A minibinder for a Sinorhizobium BON domain-containing protein

The target is a BON domain-containing protein from Sinorhizobium.

Target sequence: MSDTSNIFHVFPKKTKKRSEEPDIETAVTQALSSTGALDASYVFVTADGAEVTLAGWVHTRREIATAIDIACSVSGVRAVRNELSLD

Starting minibinder sequence: SEKLEKMYREEILKAANSGDVKKVLKIAKKMSTKEQRETMAEIAEESPYKIIRKIASSFAAKLA

Modelled complex:
Amino acid sequence: MSDTSNIFHVFPKKTKKRSEEPDIETAVTQALSSTGALDASYVFVTADGAEVTLAGWVHTRREIATAIDIACSVSGVRAVRNELSLD
Amino acid sequence: SEKLEKMYREEILKAANSGDVKKVLKIAKKMSTKEQRETMAEIAEESPYKIIRKIASSFAAKLA
């Protein structure tokens, strides 16, 4: 039936939990590392439940926006807290 | 090796104890690599905020 998703910064699409998924922190870290659209070398990801925090440094404001978009698109993420700074 | 490093250490510890992630990282960037590693290891053990402890631990691991 209903889920209580959606609260603040993430509008979940239709998603179904499958049997085994990596935890959210690992999934976001892998997504950021594999994108090629930003340098994630100094991006630190932590998760507290469904809230993910991105911290560290990137090179441009566009990279901040890209990192947030990627984190928001990872299954299970309900909010993203931006603590990134420009280097 | 100067009084500036002592001032940065005082400020970064205050930020870590108040939960201010951006400030912790901003101040850490101004410190020498040795001070960064020592300070982040300390924060990883002592900050009352789980988020800051996790970030500091990850930071210290990258510097090792």

Nothing here was tested at the bench: all structures and all changes in binding are computed predictions.

1. The first variant is V21I+K22Y+L25R, made in helix 2 of the starting design, which serves as the parent until a variant improves on it. Binder V21 and K22 both rest against target E83, and L25 lies on target A55 and W57. The modelled interaction gets much weaker. The variant has no reliable pose, so its contacts cannot be read. Putting a charged arginine on a nonpolar patch is a plausible cost, but the three edits cannot be separated.

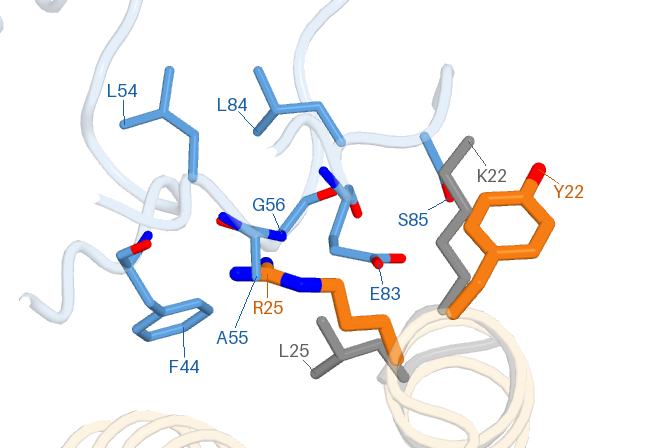
K22Y and L25R laid onto the parent's pose near target F44, A55, E83 and S85, with old side chains in gray, new ones in orange and target residues in blue. Throughout, dashed lines are the polar contacts of just the one model drawn; the text follows the consensus of the predictions, so the two can differ.

2. L25N changes only the leucine that sits on target A55 and W57. This weakens the modelled interaction, and the binder is not placed with confidence. Asparagine is close to leucine in size but polar, so the likely lesson is that a methyl group and an indole ring are poor partners for an amide.

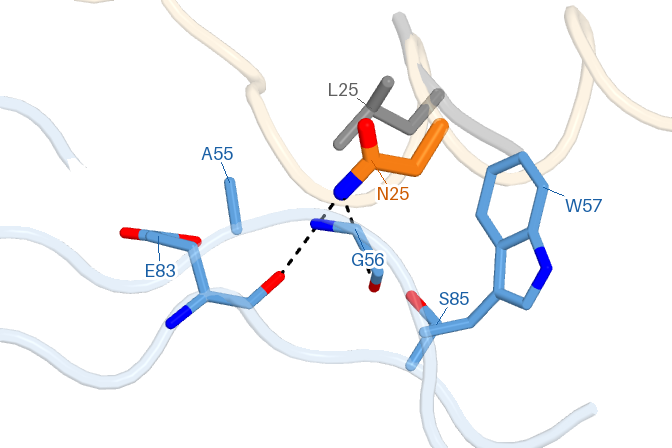
L25N with target A55, G56, W57, E83 and S85.

3. K29L replaces a helix 2 lysine that lies against target W57 and forms a salt bridge with target D87. The modelled interaction is weaker, with no trustworthy pose to inspect. Leucine cannot pair with the aspartate, and it is also shorter and branched. Either the chemistry or the shape could be responsible.

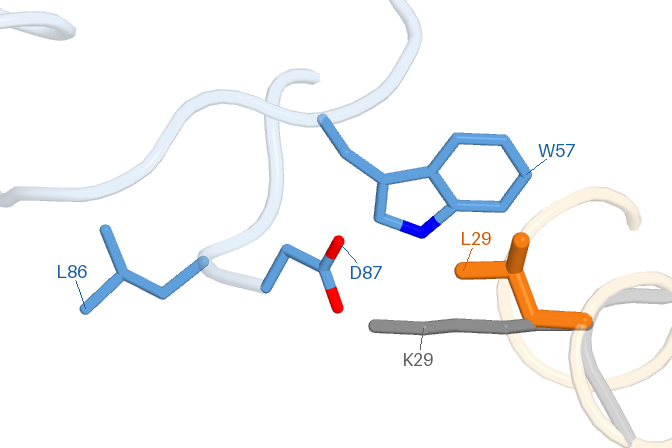
K29L laid onto the parent's pose, beside target W57, L86 and D87.

4. K22L+L25A+I51V alters the binder's contacts with target E83, with the A55 and W57 patch and, from helix 4, with T53, respectively. A much weaker modelled interaction results, and the docking is uncertain. Alanine removes most of the side chain that covered the patch, which makes it a reasonable suspect, though the other two edits may contribute.

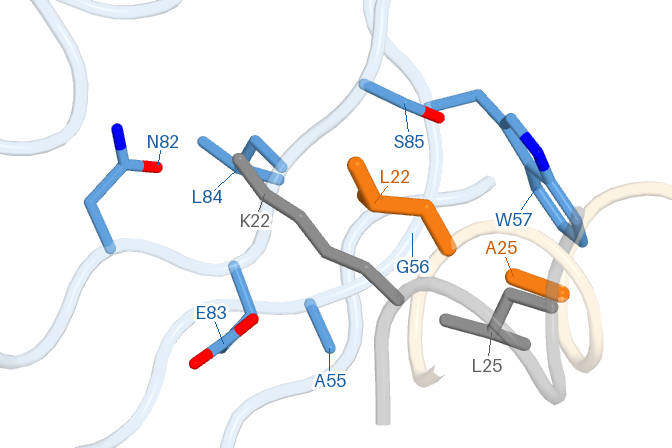
K22L and L25A with target A55, W57, E83 and neighbouring residues.

5. I55F puts an aromatic ring in helix 4, where the isoleucine contacts target T46 and A55. The modelled interaction weakens, and no dependable pose emerges. Both side chains are hydrophobic, so shape is the likelier issue: the space over these two small strand residues may not take a phenyl ring.

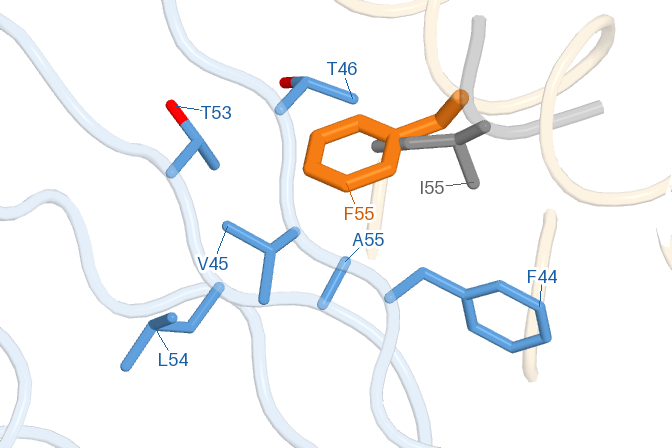
I55F with target F44, T46, T53, A55 and their neighbours.

6. K22S+K29H+K54F exchanges three binder lysines. K22 touches target E83, K29 meets target W57 and D87, and K54 lies on target T46 while forming a salt bridge with target E25. The modelled interaction becomes far weaker, and the binder's position is unresolved. Removing three positive charges that face acidic residues could account for this, but no single edit can be blamed.

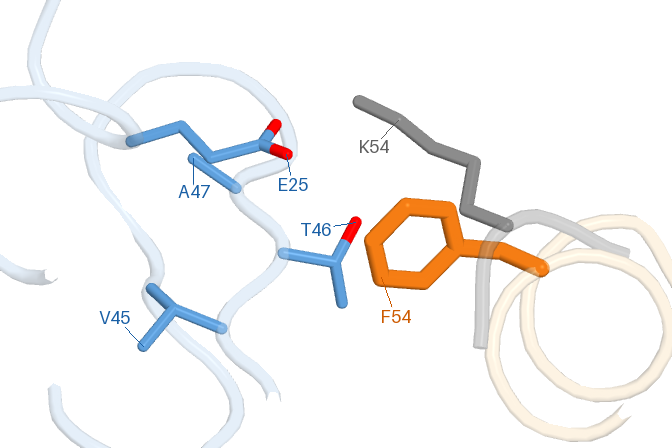
K54F with target E25, V45, T46 and A47.

7. V21R swaps the small valine against target E83 for a long, positive side chain. The variant has a weaker modelled interaction and no convincing pose. An arginine might have paired with the glutamate, but target R81 is also nearby, so crowding or repulsion may outweigh any such benefit.

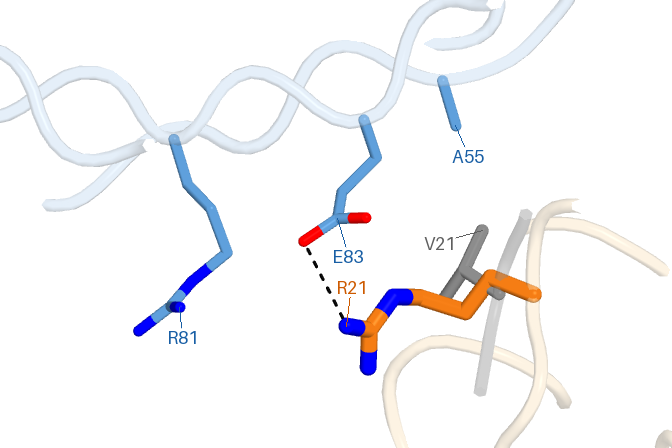
V21R with target A55, R81 and E83.

8. I51T changes the helix 4 isoleucine that rests on target T53. The modelled interaction gets stronger, and this variant becomes the parent. The threonine touches the same target residue and makes no evident new hydrogen bond, so the contacts do not explain the gain. A smaller, more polar side chain that keeps the beta branch may simply suit this neighbour better.

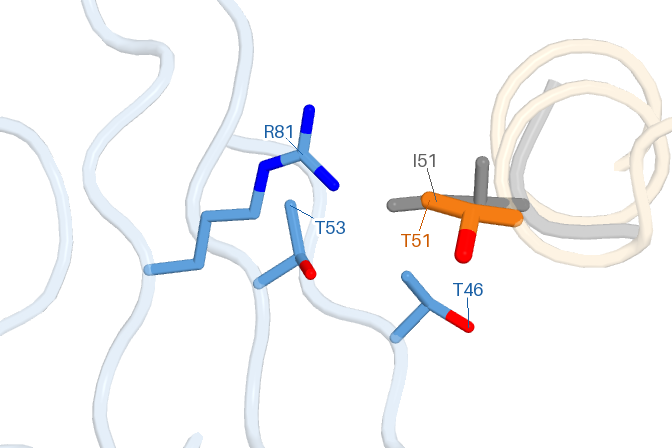
I51T with target T46, T53 and R81.

9. L25M returns to the binder leucine on target A55 and W57. Here the modelled interaction is much stronger, and the edit joins I51T in the parent. The methionine lies against target F44 and G56 instead, and its neighbours adjust. Binder K26 now touches target S85, while K29 trades its salt bridge with target D87 for simple contact and a hydrogen bond to the backbone of target L86. A salt bridge from binder K50 to target D48 is also lost. Probably the flexible, unbranched chain reaches into the space over the glycine, letting helix 2 settle more comfortably.

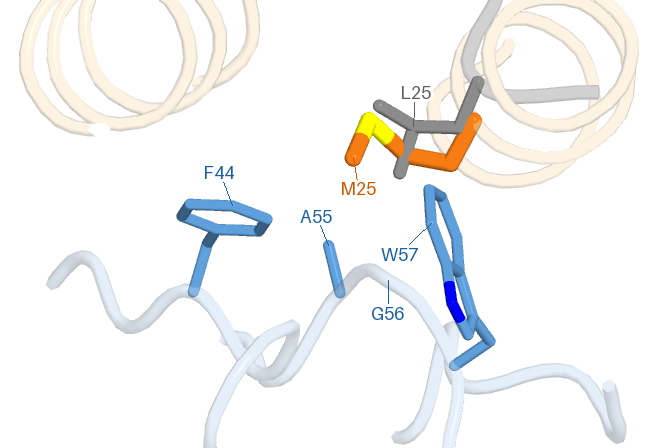
L25M with target F44, A55, G56 and W57.

10. F59M removes a helix 4 ring that, in the current parent, contacts three target aromatics: Y42, F44 and W57. The modelled interaction weakens sharply. Methionine still reaches F44 and W57 but not Y42. Binder M25 picks up W57, and the salt bridges from binder K29 to target D87 and binder K50 to target D48 return, without making up the loss. This cluster seems to need a broad, rigid hydrophobic face.

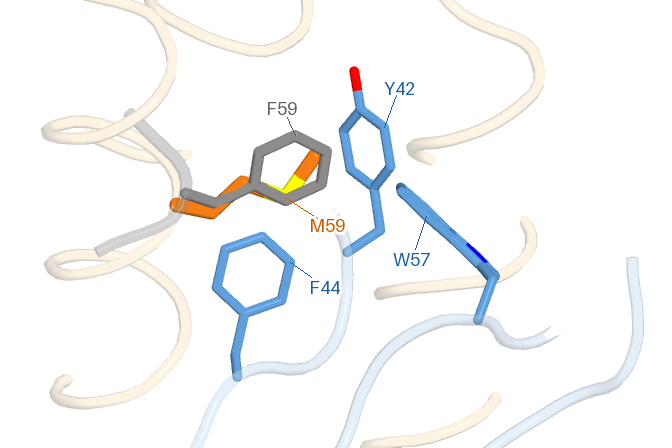
F59M with target Y42, F44 and W57.

11. F59H tries a smaller, polar ring against the same target Y42, F44 and W57. The result is a far weaker modelled interaction. Histidine keeps only F44, and binder K62 slips off target Y42 to lie against S41. Binder M25 again gains W57, and K29 regains its salt bridge. Together with the methionine result, this suggests that neither a ring nor hydrophobicity is enough alone, and that phenylalanine works by offering both.

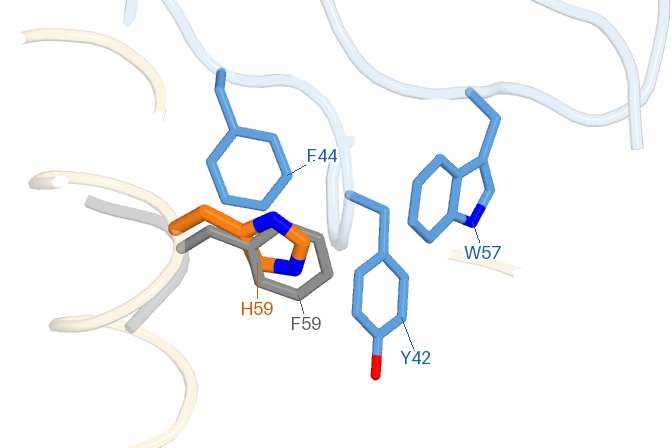
F59H with target Y42, F44 and W57.

12. M25F enlarges the binder residue that sits on target F44 and G56. The modelled interaction gets weaker. The ring actually touches more of the target, adding A55 and W57, so a wider footprint is no guarantee of a better fit. A rigid ring may hold helix 2 in a less favorable position than the pliable methionine does.

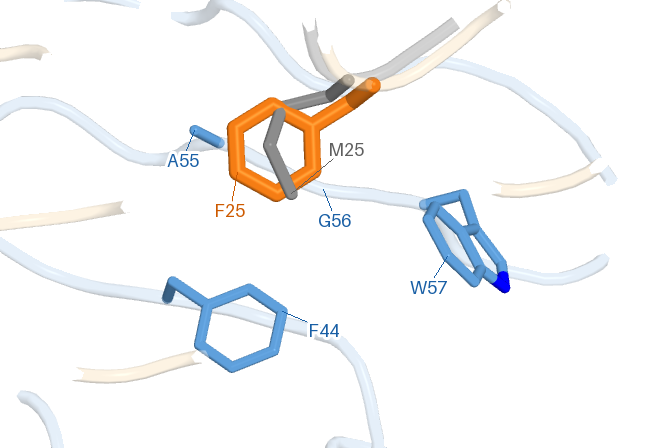
M25F with target F44, A55, G56 and W57.

13. I55D introduces a negative charge where the binder's isoleucine covers target T46 and A55. The modelled interaction is greatly weakened. The binder adopts a different pose, in which the aspartate has no lasting contact with the target. Burying a carboxylate there would presumably be costly. Since phenylalanine also fared poorly, the site appears to call for a medium-sized aliphatic residue.

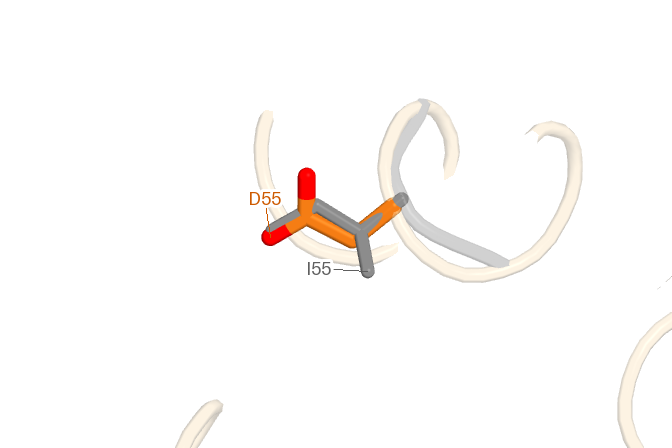
I55D with the parent laid onto the variant's pose, and no target residue near enough to be drawn.

14. K29M replaces the lysine that now touches target W57 and D87 and donates a hydrogen bond to the backbone of target L86. The modelled interaction is essentially unchanged, and the parent keeps its lysine. Methionine preserves both side-chain contacts without the hydrogen bond. In this parent, then, the charge looks dispensable, and a long, unbranched chain may supply what leucine did not in the starting design.

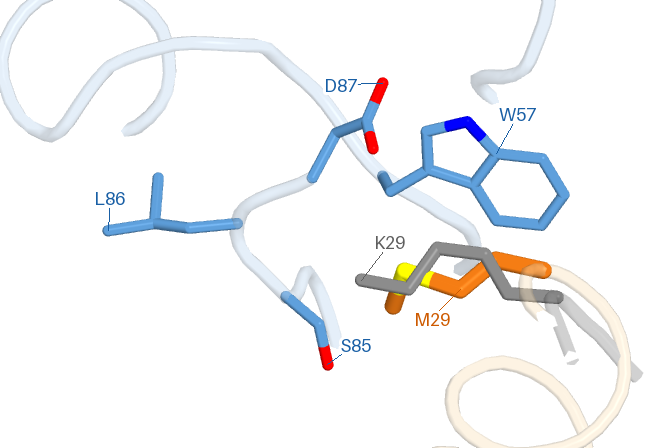
K29M with target W57, S85, L86 and D87.

15. K22E reverses the charge of the binder residue lying against target E83. A weaker modelled interaction follows. The new glutamate sits close to E83, and repulsion between the two is the simplest explanation. Binder M25 gains contact with target W57 and K29 forms a salt bridge with target D87, but these do not compensate.

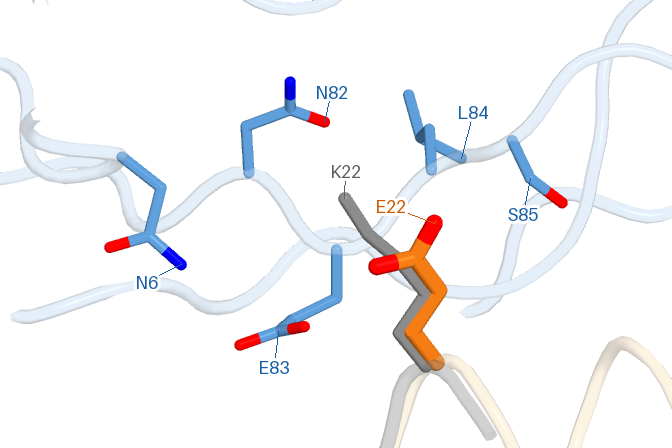
K22E with target N6, N82, E83, L84 and S85.

16. K26L changes the helix 2 lysine that touches target S85. The strength of the modelled interaction stays about the same, so the edit is not carried forward. Leucine makes the same contact, and binder M25 adds one with target W57. The serine apparently has little preference between these charged and nonpolar neighbours.

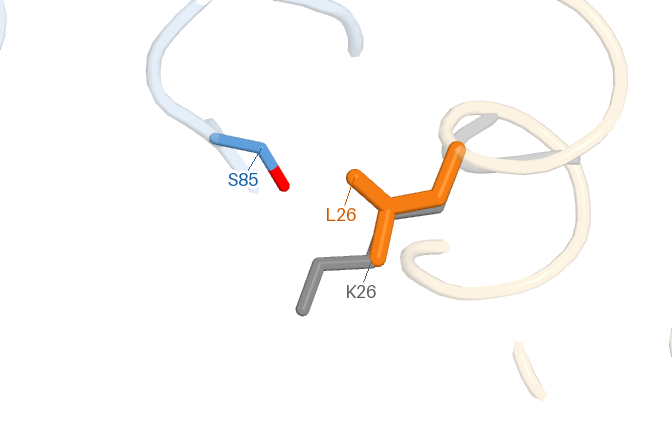
K26L with target S85.

17. K22L, this time alone, makes the binder residue beside target E83 neutral. It leaves the modelled interaction much as it was, and the parent stands. The leucine only grazes target E83, L84 and S85. Set against the glutamate result, this implies that avoiding a negative charge matters more here than supplying a positive one.

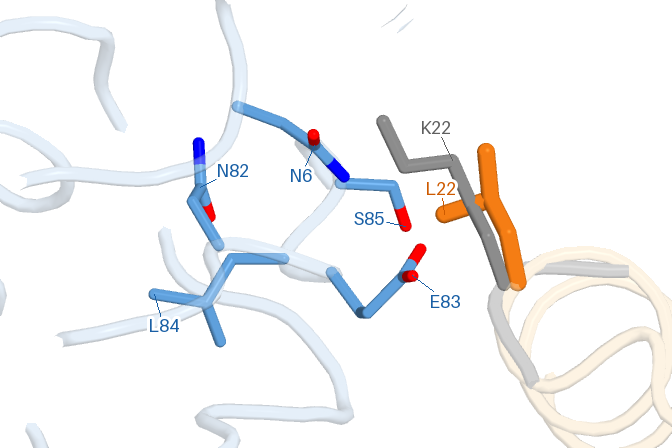
K22L with target N6, N82, E83, L84 and S85.

18. K29H+S58K+L63V combines one edit in helix 2 with two in helix 4. Binder K29 contacts target W57, D87 and the L86 backbone, S58 just brushes target F44, and L63 has no consistent partner. The modelled interaction strengthens, and all three edits pass into the parent. H29 hydrogen-bonds to W57 while still lying against it and D87. K58 rests on F44 and forms a salt bridge with target E25, and V63 stays clear of the target. Binder F59 gives up its contact with target Y42, so that contact is evidently not essential. Either new polar interaction could help, but this variant cannot apportion the credit.

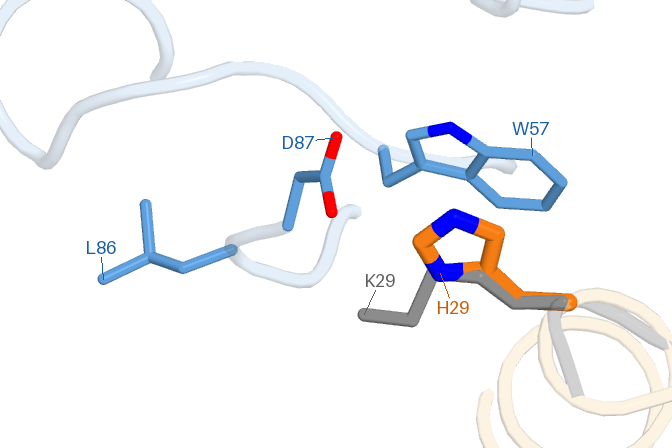
K29H with target W57, L86 and D87.

19. H29L replaces the histidine that hydrogen-bonds to target W57 and touches both it and D87. The modelled interaction gets weaker, and the histidine is retained. Leucine keeps both contacts but loses the hydrogen bond, and binder M25 gains a contact and a backbone hydrogen bond with W57 without offsetting the change. Histidine's bond may be useful, but methionine matched lysine without one, so leucine's branched shape may also be at fault in both of its setbacks here.

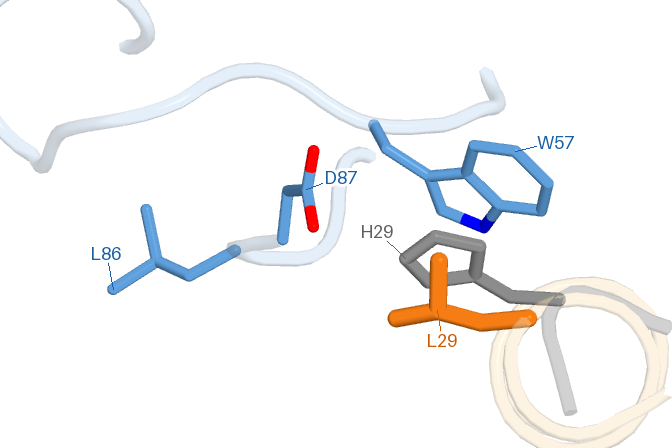
H29L with target W57, L86 and D87.

The best design overall is variant 18, which carries L25M+K29H+I51T+S58K+L63V. Its modelled interaction is much stronger than that of the starting design, and its interface is predicted with confidence.

Final sequence: SEKLEKMYREEILKAANSGDVKKVMKIAHKMSTKEQRETMAEIAEESPYKTIRKIASKFAAKVA

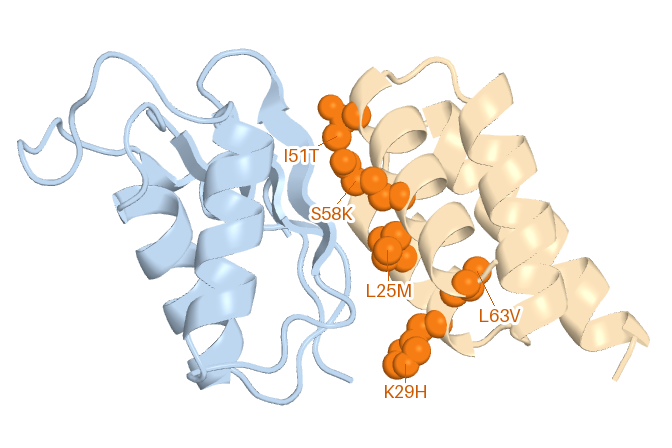
The final complex, with the target in pale blue, the binder in pale orange and the side chains that differ from the start as orange spheres.

The predictions favor a binder that covers the target's F44, A55, G56 and W57 surface with hydrophobic side chains of well-matched shape. Binder positions 25, 55 and 59 carry this core. Position 25 does best with flexible methionine, ahead of leucine, phenylalanine and polar asparagine. Position 55 favors isoleucine over a large ring or an acid, and position 59 favors phenylalanine against target F44 and W57, with methionine and histidine both much poorer.

Around the core, the predictions favor threonine at binder position 51, against target T53, and histidine over leucine at 29, beside target W57 and D87. Binder K54 and K58 both pair with target E25, with K54 also hydrogen-bonding to target T46 and the A47 backbone. Binder K62 lies on target Y42 and F44 and bonds to the S41 backbone. These three lysines look worth keeping, although none was tested alone. Binder positions 22 and 26 accept either lysine or leucine, but near target E83 the predictions argue against glutamate at 22 and against replacing the compact V21 with arginine.